Reworking a 94-residue minibinder against GDP-mannose pyrophosphatase

The target was a GDP-mannose pyrophosphatase from Bacteroidota, an enzyme that hydrolyses GDP-mannose; the sequence used may be one domain of it.

Target sequence: MKKNGSWTLISDQEIYDNPWIRLNHHEVIDPSGQPGIYGKIHFKNTAIGIIPIDEDGYTWIVGQHRYPLSVYSWEIPEGGGPLGQDTLNSAKRELQEETGIIAKEWQVILDCDMSNSVTDECGIVYVATKLTFDVQSLESSEDITVKKIPFRQLYKDALDGRIRDALSLMGIFKLAILEPALIQ

Starting binder sequence: SRDPRRITAERMEHGRPVEADIVIRGDEVTFSIRKDPDRPPLVLRFTIEDGRPVLLVRRDGKLLRRLGPENGQFELARDEARRYLDKAEEAARQ

Computed backbone of the complex, before any changes:
Amino acid sequence: MKKNGSWTLISDQEIYDNPWIRLNHHEVIDPSGQPGIYGKIHFKNTAIGIIPIDEDGYTWIVGQHRYPLSVYSWEIPEGGGPLGQDTLNSAKRELQEETGIIAKEWQVILDCDMSNSVTDECGIVYVATKLTFDVQSLESSEDITVKKIPFRQLYKDALDGRIRDALSLMGIFKLAILEPALIQ
Amino acid sequence: SRDPRRITAERMEHGRPVEADIVIRGDEVTFSIRKDPDRPPLVLRFTIEDGRPVLLVRRDGKLLRRLGPENGQFELARDEARRYLDKAEEAARQ
């Protein structure tokens, strides 16, 4: 038996495993001392979001179909950073792969737990500045659409419910608080 | 002139030289960028179709992308390709 704060782990059964997640069924003693169960989803990647900002206050968002919800979603550039790898290096790779953008300056503006009663997934959002473009990124035929918009318009879209992705929303609102000039 | 203007440019990218051949024909500019000498160049053609600006992206003759100005990568690509032209114009004045 293994203690986890006010919880006690009695047994642990792996239910499902793929390259992205592992689902375990736990039999536990809960904090009230009662027998219970807990389904835990382990994530093998950190959720990484990037807000690229140019000198004129423009940003780039990506549009793609999201399989779990069966919807088309406009989001800040995002990707998975494998656990054990440097999240900044993963962020640079993801920004370049989705948009072709290369940035010289990077700042973390937020990190978070994505849904801490179900999963151990963490999220991190970077702001990326001093932008250039890798033309070789254009040879990809992937179905990812890139849109350039003023950050103030993206902020308004987030307020109006046109951005649904949680990491995007948190990053957009945090940046607006940190840099109020971007939304004037 | 009847003939297109042809320019060769080279820029250092991450310690490696990258060559571009540039062809200017009226209001059309084509960049053939050879980042890897063992592959056919990436070809970016900035032209006008039906009165509208368009970027056509090819490698080895295959059309990979067709971008209008509404695509957020259009301006990024144009600005980056322009740096090759700026480099070639700088070299020509020396």
């Amino acid at each position: 038996m293994k203690k986890n704060g006010s919880w006690t782990l009695i047994s642990d059964q792996e239910i499902y495993d793929n390259p992205w997640i592992r689902l375990n069924h736990h039999e536990v003693i809960d904090p009230s001392g009662q027998p219970g169960i807990y389904g835990k989803i382990h994530f093998k990647n950190t959720a990484i979001g990037i807000i690229p900002i140019d000198e004129d206050g423009y940003t780039w968002i990506v549009g793609q179909h999201r399989y779990p919800l069966s919807v088309y979603s406009w989001e800040i550039p995002e990707g998975g950073g494998p656990l054990g790898q440097d999240t900044l290096n993963s962020a640079k790779r993801e920004l370049q792969e989705e948009t072709g953008i290369i940035a010289k300056e990077w700042q973390v503006i937020l990190d978070c737990d994505m849904s801490n009663s179900v999963t151990d997934e963490c999220g991190i959002v970077y702001v990326a500045t001093k932008l250039t473009f890798d033309v070789q990124s254009l040879e990809s035929s992937e179905d990812i659409t890139v849109k350039k918009i003023p950050f103030r318009q993206l902020y308004k879209d987030a307020l109006d419910g046109r951005i649904r992705d949680a990491l995007s929303l948190m990053g957009i609102f945090k940046l607006a608080i940190l840099e109020p000039a971007l939304i004037q | 002139s009847r003939d297109p203007r042809r320019i060769t440019a080279e820029r250092m990218e991450h310690g490696r030289p990258v060559e571009a051949d540039i062809v200017i024909r009226g209001d059309e500019v084509t960049f053939s960028i050879r980042k890897d000498p063992d592959r056919p160049p990436l070809v970016l053609r900035f032209t006008i179709e039906d009165g509208r600006p368009v970027l056509l992206v090819r490698r080895d003759g295959k059309l990979l992308r067709r971008l209008g100005p509404e695509n957020g990568q259009f301006e990024l690509a144009r600005d980056e390709a322009r740096r090759y032209l700026d480099k070639a114009e700088e070299a020509a004045r020396q």

The structures and the verdicts on binding below were all computed, and no experiment stands behind them.

The site on the target combined strands (W60, I101, T132, F133, V146, K147, K148), a helical stretch (T99, V135 to E139) and the loop residues G100 and S140. It offered greasy surface at W60, I101, F133, V135, L138 and V146, with charged residues around it. The starting binder met it with two groups of residues. From its strands and loops, L42, L44, V57 and L64 covered target residues V135 to E139, while K35, R39 and R59 formed salt bridges with target acids. From its first helix, Q73, L76, A77 and E80 lay against the greasy part, and E75 paired with target K148. Each variant below was compared with the parent, meaning the best design up to that point.

The first variant carried V29T. Binder residue V29 sat in strand 3 and had no steady contact with the target. In the model, V29T rendered the binder stickier toward the target, so it was carried forward as the parent. T29 touched nothing on the target either. The contacts therefore don't explain the gain.

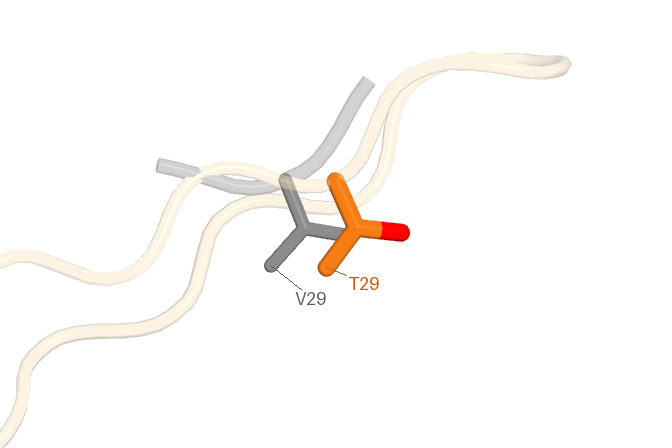
V29T in close-up, with the old side chain gray and the new one orange; no target residue, which would be blue, is close enough to be drawn. In every panel, a dashed line is a polar contact in that particular model; only those that persist from model to model count as bonds in the text.

The next variant combined L44Y, E75D, L76N and E80A. In the parent, L44 packed against target V135, E75 held a salt bridge with K148, L76 filled a patch formed by W60, I101 and F133, and E80 lay on F133 and V135. Binding after these four replacements was predicted to be far weaker, and the parent stayed. The model found no trustworthy placement for the variant, so its new contacts can't be read. Putting polar N76 against a greasy patch probably hurt, but the four effects can't be separated.

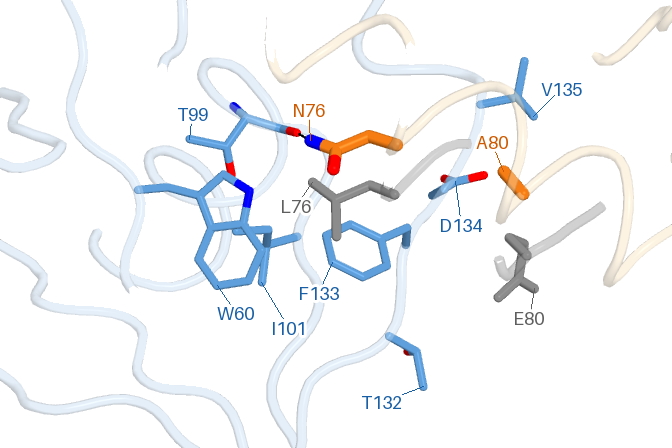
L76N and E80A in close-up, with target residues W60, T99, I101, T132, F133, D134 and V135.

R83P came next, alone. R83 sat in helix 1 and only grazed target T132. With R83P engineered into the binder, the target was expected to find it a looser partner, and the parent was kept. P83 had no steady contact with the target, so losing that light touch may have contributed.

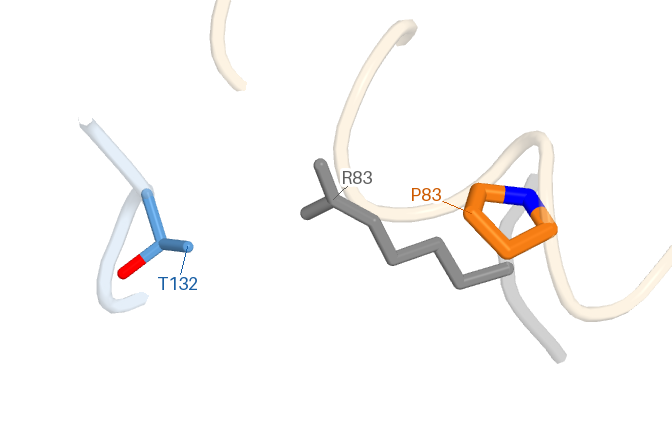
R83P in close-up, with target residue T132.

Another variant joined I33Y, R59L, R65H and E80F. In the parent, I33 lightly touched target V135, R59 hydrogen-bonded to Q136 and formed a salt bridge with E139, R65 brushed S137, L138 and S140, and E80 packed on F133 and V135. In the model, this set rendered the binder less sticky toward the target, and the parent stayed. There were gains: Y33 hydrogen-bonded to Q136, and H65 reached the backbone of L138 and S140 as well as D143. However, uncharged L59 could only pack on E139, and binder K35 lost its salt bridge with D134. The lost charge pairing may have outweighed the new contacts, though no single replacement can be blamed.

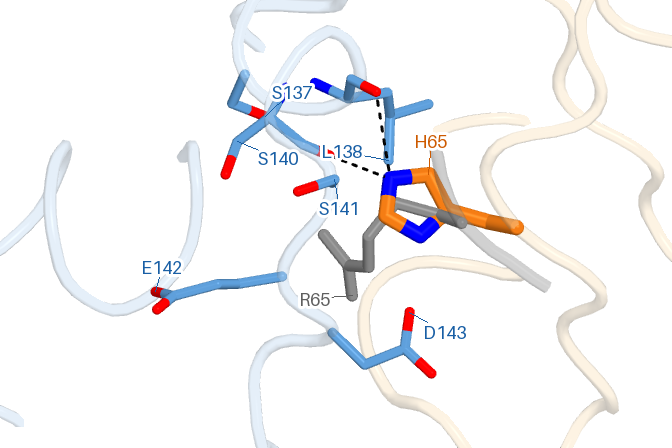
R65H in close-up, with target residues S137, L138, S140, S141, E142 and D143.

The following variant held L64Q, R65Y, L76E and E80D. L64, in strand 6, packed on target E139; R65 beside it brushed S137, L138 and S140; L76 and E80 held their places on the greasy patch. Binding after these replacements was predicted to be far weaker, and the parent was retained. Again the model gave no dependable placement. A charge at E76, facing W60, I101 and F133, is a likely contributor, but not an isolated one.

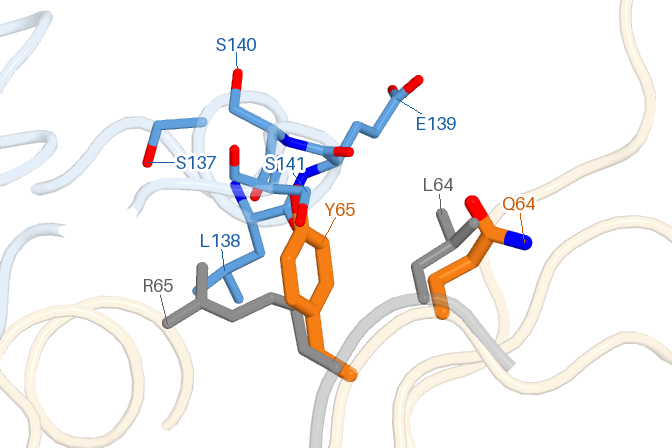
R65Y and L64Q in close-up, laid onto the earlier design's pose, with target residues S137, L138, E139, S140 and S141.

M12T was tried by itself. M12 lay in strand 1, without steady contact with the target. With M12T engineered in, the target was expected to find the binder an essentially unchanged partner, and the parent stayed. T12 made no steady contact either, which fits the flat result.

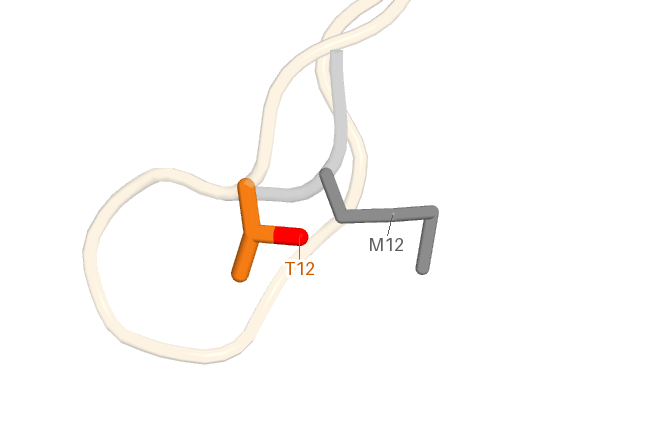
M12T in close-up; no target residue is close enough to be drawn.

E75D, which had appeared earlier among other replacements, was then tested alone. E75 sat in helix 1 and formed a salt bridge with target K148. In the model, E75D rendered the binder about as sticky toward the target as before, and it was not carried forward. D75 kept the salt bridge and also packed on K148. Both side chains are acidic, which probably explains why so little changed.

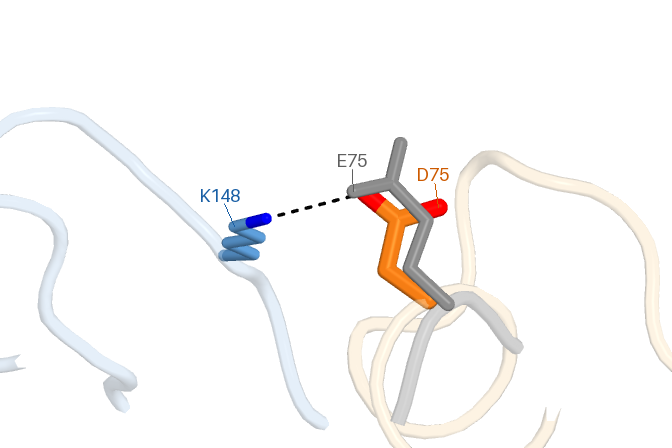
E75D in close-up, with target residue K148.

Q73L was also a single replacement. Q73, in helix 1, hydrogen-bonded to the backbone of target T99 while packing on F133, L138 and V146. Binding after Q73L was predicted to be weaker, and the parent stayed. L73 kept the greasy neighbors and added packing on T99, but its side chain can't hydrogen-bond, so the lost bond is the likely cost.

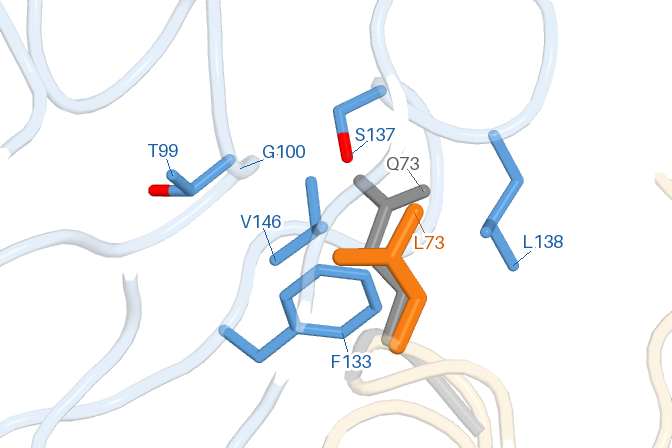
Q73L in close-up, with target residues T99, G100, F133, S137, L138 and V146.

Position 83 was revisited with R83Y, replacing the arginine that grazed target T132. With R83Y engineered in, the target was expected to find the binder a looser partner, so the parent held. Like P83, Y83 had no steady contact with the target, and the loss of the light touch on T132 may again have mattered.

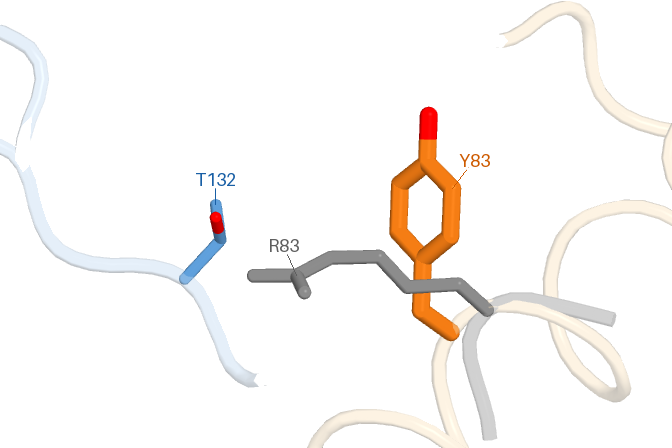
R83Y in close-up, with target residue T132.

A77L enlarged a small side chain in helix 1 that packed on target F133. In the model, A77L rendered the binder far less sticky toward the target, and the parent stayed. No reliable placement came out of the prediction. Leucine is bulkier than alanine, so it was probably too large for the space there.

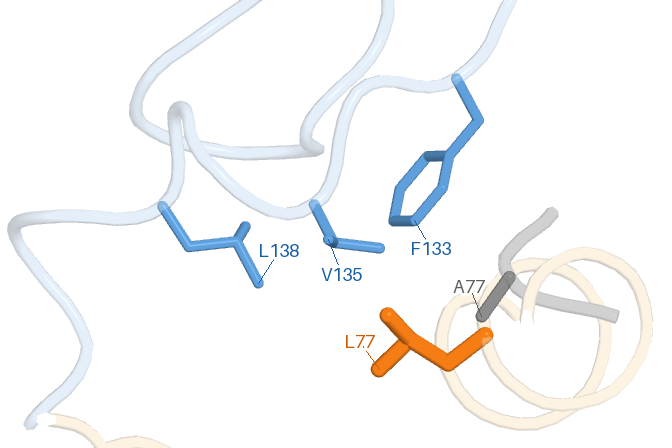
A77L in close-up, with target residues F133, V135 and L138.

The next variant brought together E70G, E75K, L76S and R83N. In the parent, E70 lightly touched target V146, E75 paired with K148, L76 packed on W60, I101 and F133, and R83 grazed T132. Binding after this set was predicted to be far weaker, and the parent was kept. The placement was too uncertain to read. K75 would put a positive charge where the parent's acid met positive K148, a plausible part of the loss.

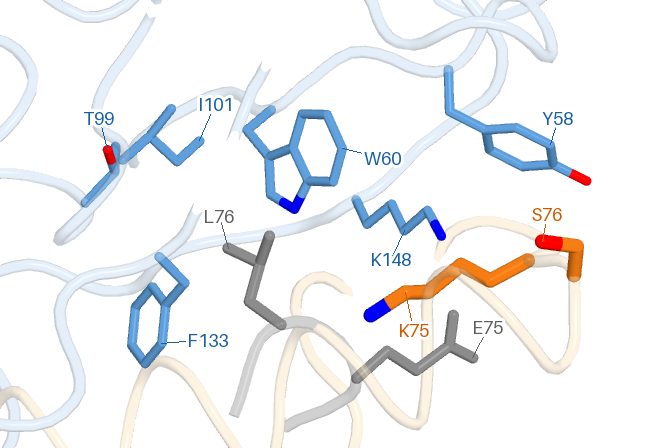
L76S and E75K in close-up, laid onto the earlier design's pose, with target residues Y58, W60, T99, I101, F133 and K148.

H14N, K35Q, E75D and R83K were then combined. H14 sat in a loop away from the target; K35, also in a loop, formed a salt bridge with target D134 and packed on Q136; E75 paired with K148; R83 grazed T132. With these engineered in, the target was expected to find the binder a tighter partner, and all four replacements passed into the new parent. Q35 hydrogen-bonded to Q136 and still packed on it, D75 kept its pairing with K148, K83 still grazed T132, and the side chain of unchanged E80 gained a hydrogen bond to the backbone of F133. Since E75D alone had made little difference, the gain probably needed one or more of the others, but which one is unresolved.

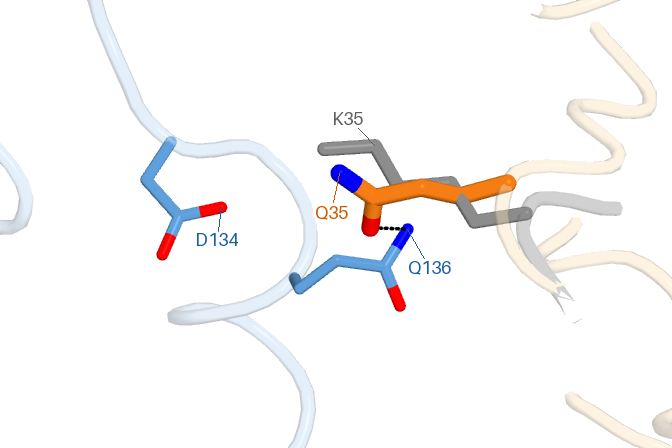
K35Q in close-up, with target residues D134 and Q136.

From this parent, a variant took D21E, Q35K, L42I and D75Q. D21 had no steady target contact, Q35 held target Q136, L42 packed on V135, Q136 and E139, and D75 paired with K148. In the model, the set rendered the binder less sticky toward the target, and the parent stayed. K35 regained the salt bridge with D134, but I42 packed only on V135, and uncharged Q75 packed on K148 without a salt bridge. Those two losses may explain the drop, though they weren't tested apart.

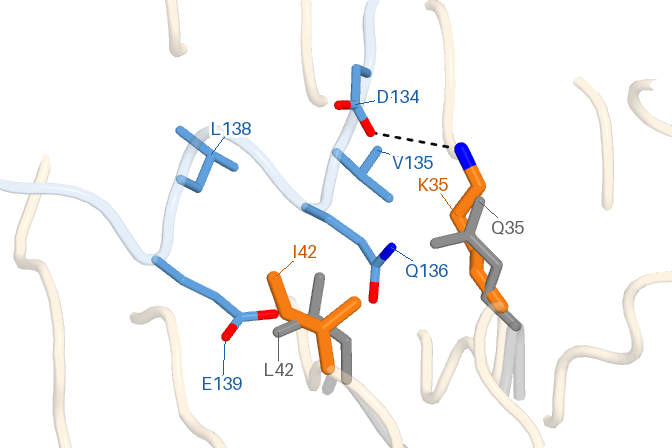
L42I and Q35K in close-up, with target residues D134, V135, Q136, L138 and E139.

G72W changed a loop glycine whose backbone hydrogen-bonded to target W60 and to the backbone of V146. Binding after G72W was predicted to be far weaker, and the parent was kept. The variant had no dependable placement. Tryptophan's bulk probably didn't fit where glycine had no side chain at all.

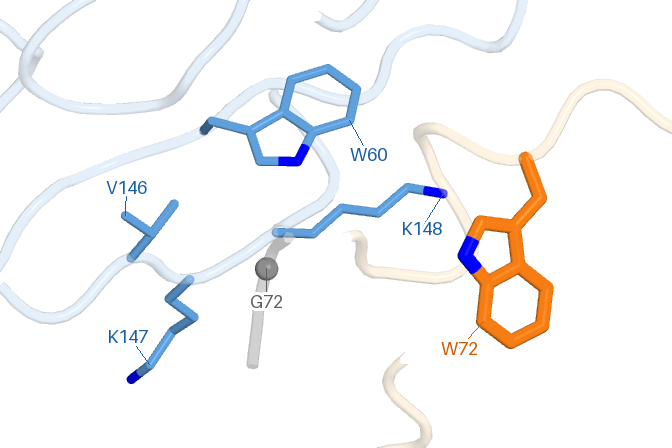
G72W in close-up, laid onto the earlier design's pose, with target residues W60, V146, K147 and K148.

One more variant combined I33K, Q73I, L76I and K83M. I33 lightly touched target V135, Q73 bonded to the T99 backbone, L76 packed on W60, I101 and F133, and K83 grazed T132. With these engineered in, the target was expected to find the binder a far looser partner, and the parent stayed. The new contacts couldn't be read. I73, like L73, can't make the side-chain hydrogen bond to T99, which may be part of the reason.

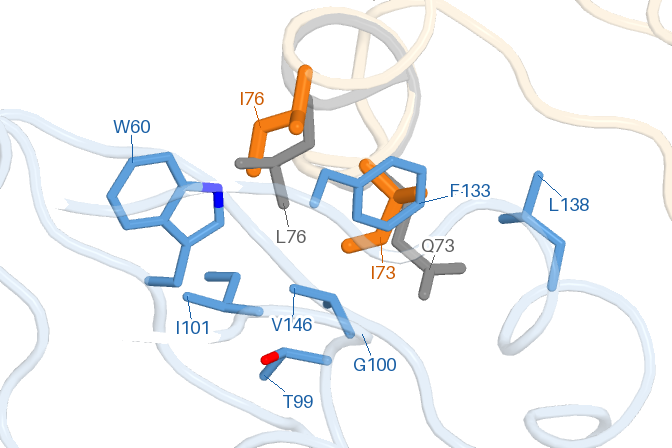
Q73I and L76I in close-up, with target residues W60, T99, G100, I101, F133, L138 and V146.

The best design overall was therefore the starting binder with V29T, H14N, K35Q, E75D and R83K. It was predicted to bind far more strongly than the start, through a confidently modelled interface.

Best binder sequence: SRDPRRITAERMENGRPVEADIVIRGDETTFSIRQDPDRPPLVLRFTIEDGRPVLLVRRDGKLLRRLGPENGQFDLARDEARKYLDKAEEAARQ

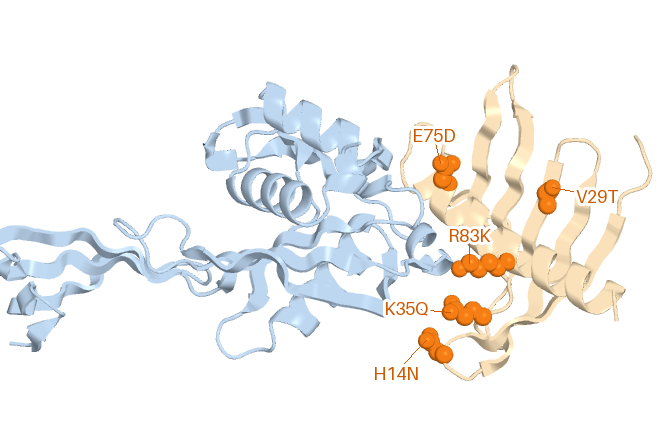
The whole complex, with the target pale blue, the binder pale orange and the side chains that differ from the start shown as orange spheres.

For this target, the predictions favor a binder helix that sets a greasy side chain, L76, against target W60, I101 and F133. Every replacement tried there came with a large predicted loss, though always alongside others. Beside it, the clearest evidence favors keeping G72 and A77 small, and giving position 73 a side chain that can hydrogen-bond to the T99 backbone. Position 75 suits an acid facing K148, with D and E about equal; K or Q there appeared only in weaker combinations. Position 83 seems to prefer a long, positively charged side chain, since P and Y each lowered predicted binding alone. On the strand side, L42, L44, V57 and L64 supply greasy cover over V135 to E139, while R39 and R59 answer the acid E139. Q35 appeared in the best design, but its own share is unproven. The things to avoid are bulk at 72 or 77, loss of the hydrogen bond at 73, and, more tentatively, polar or charged side chains at 76. V29T is a reminder that a replacement far from the target can also shift the prediction, for reasons the contacts don't show.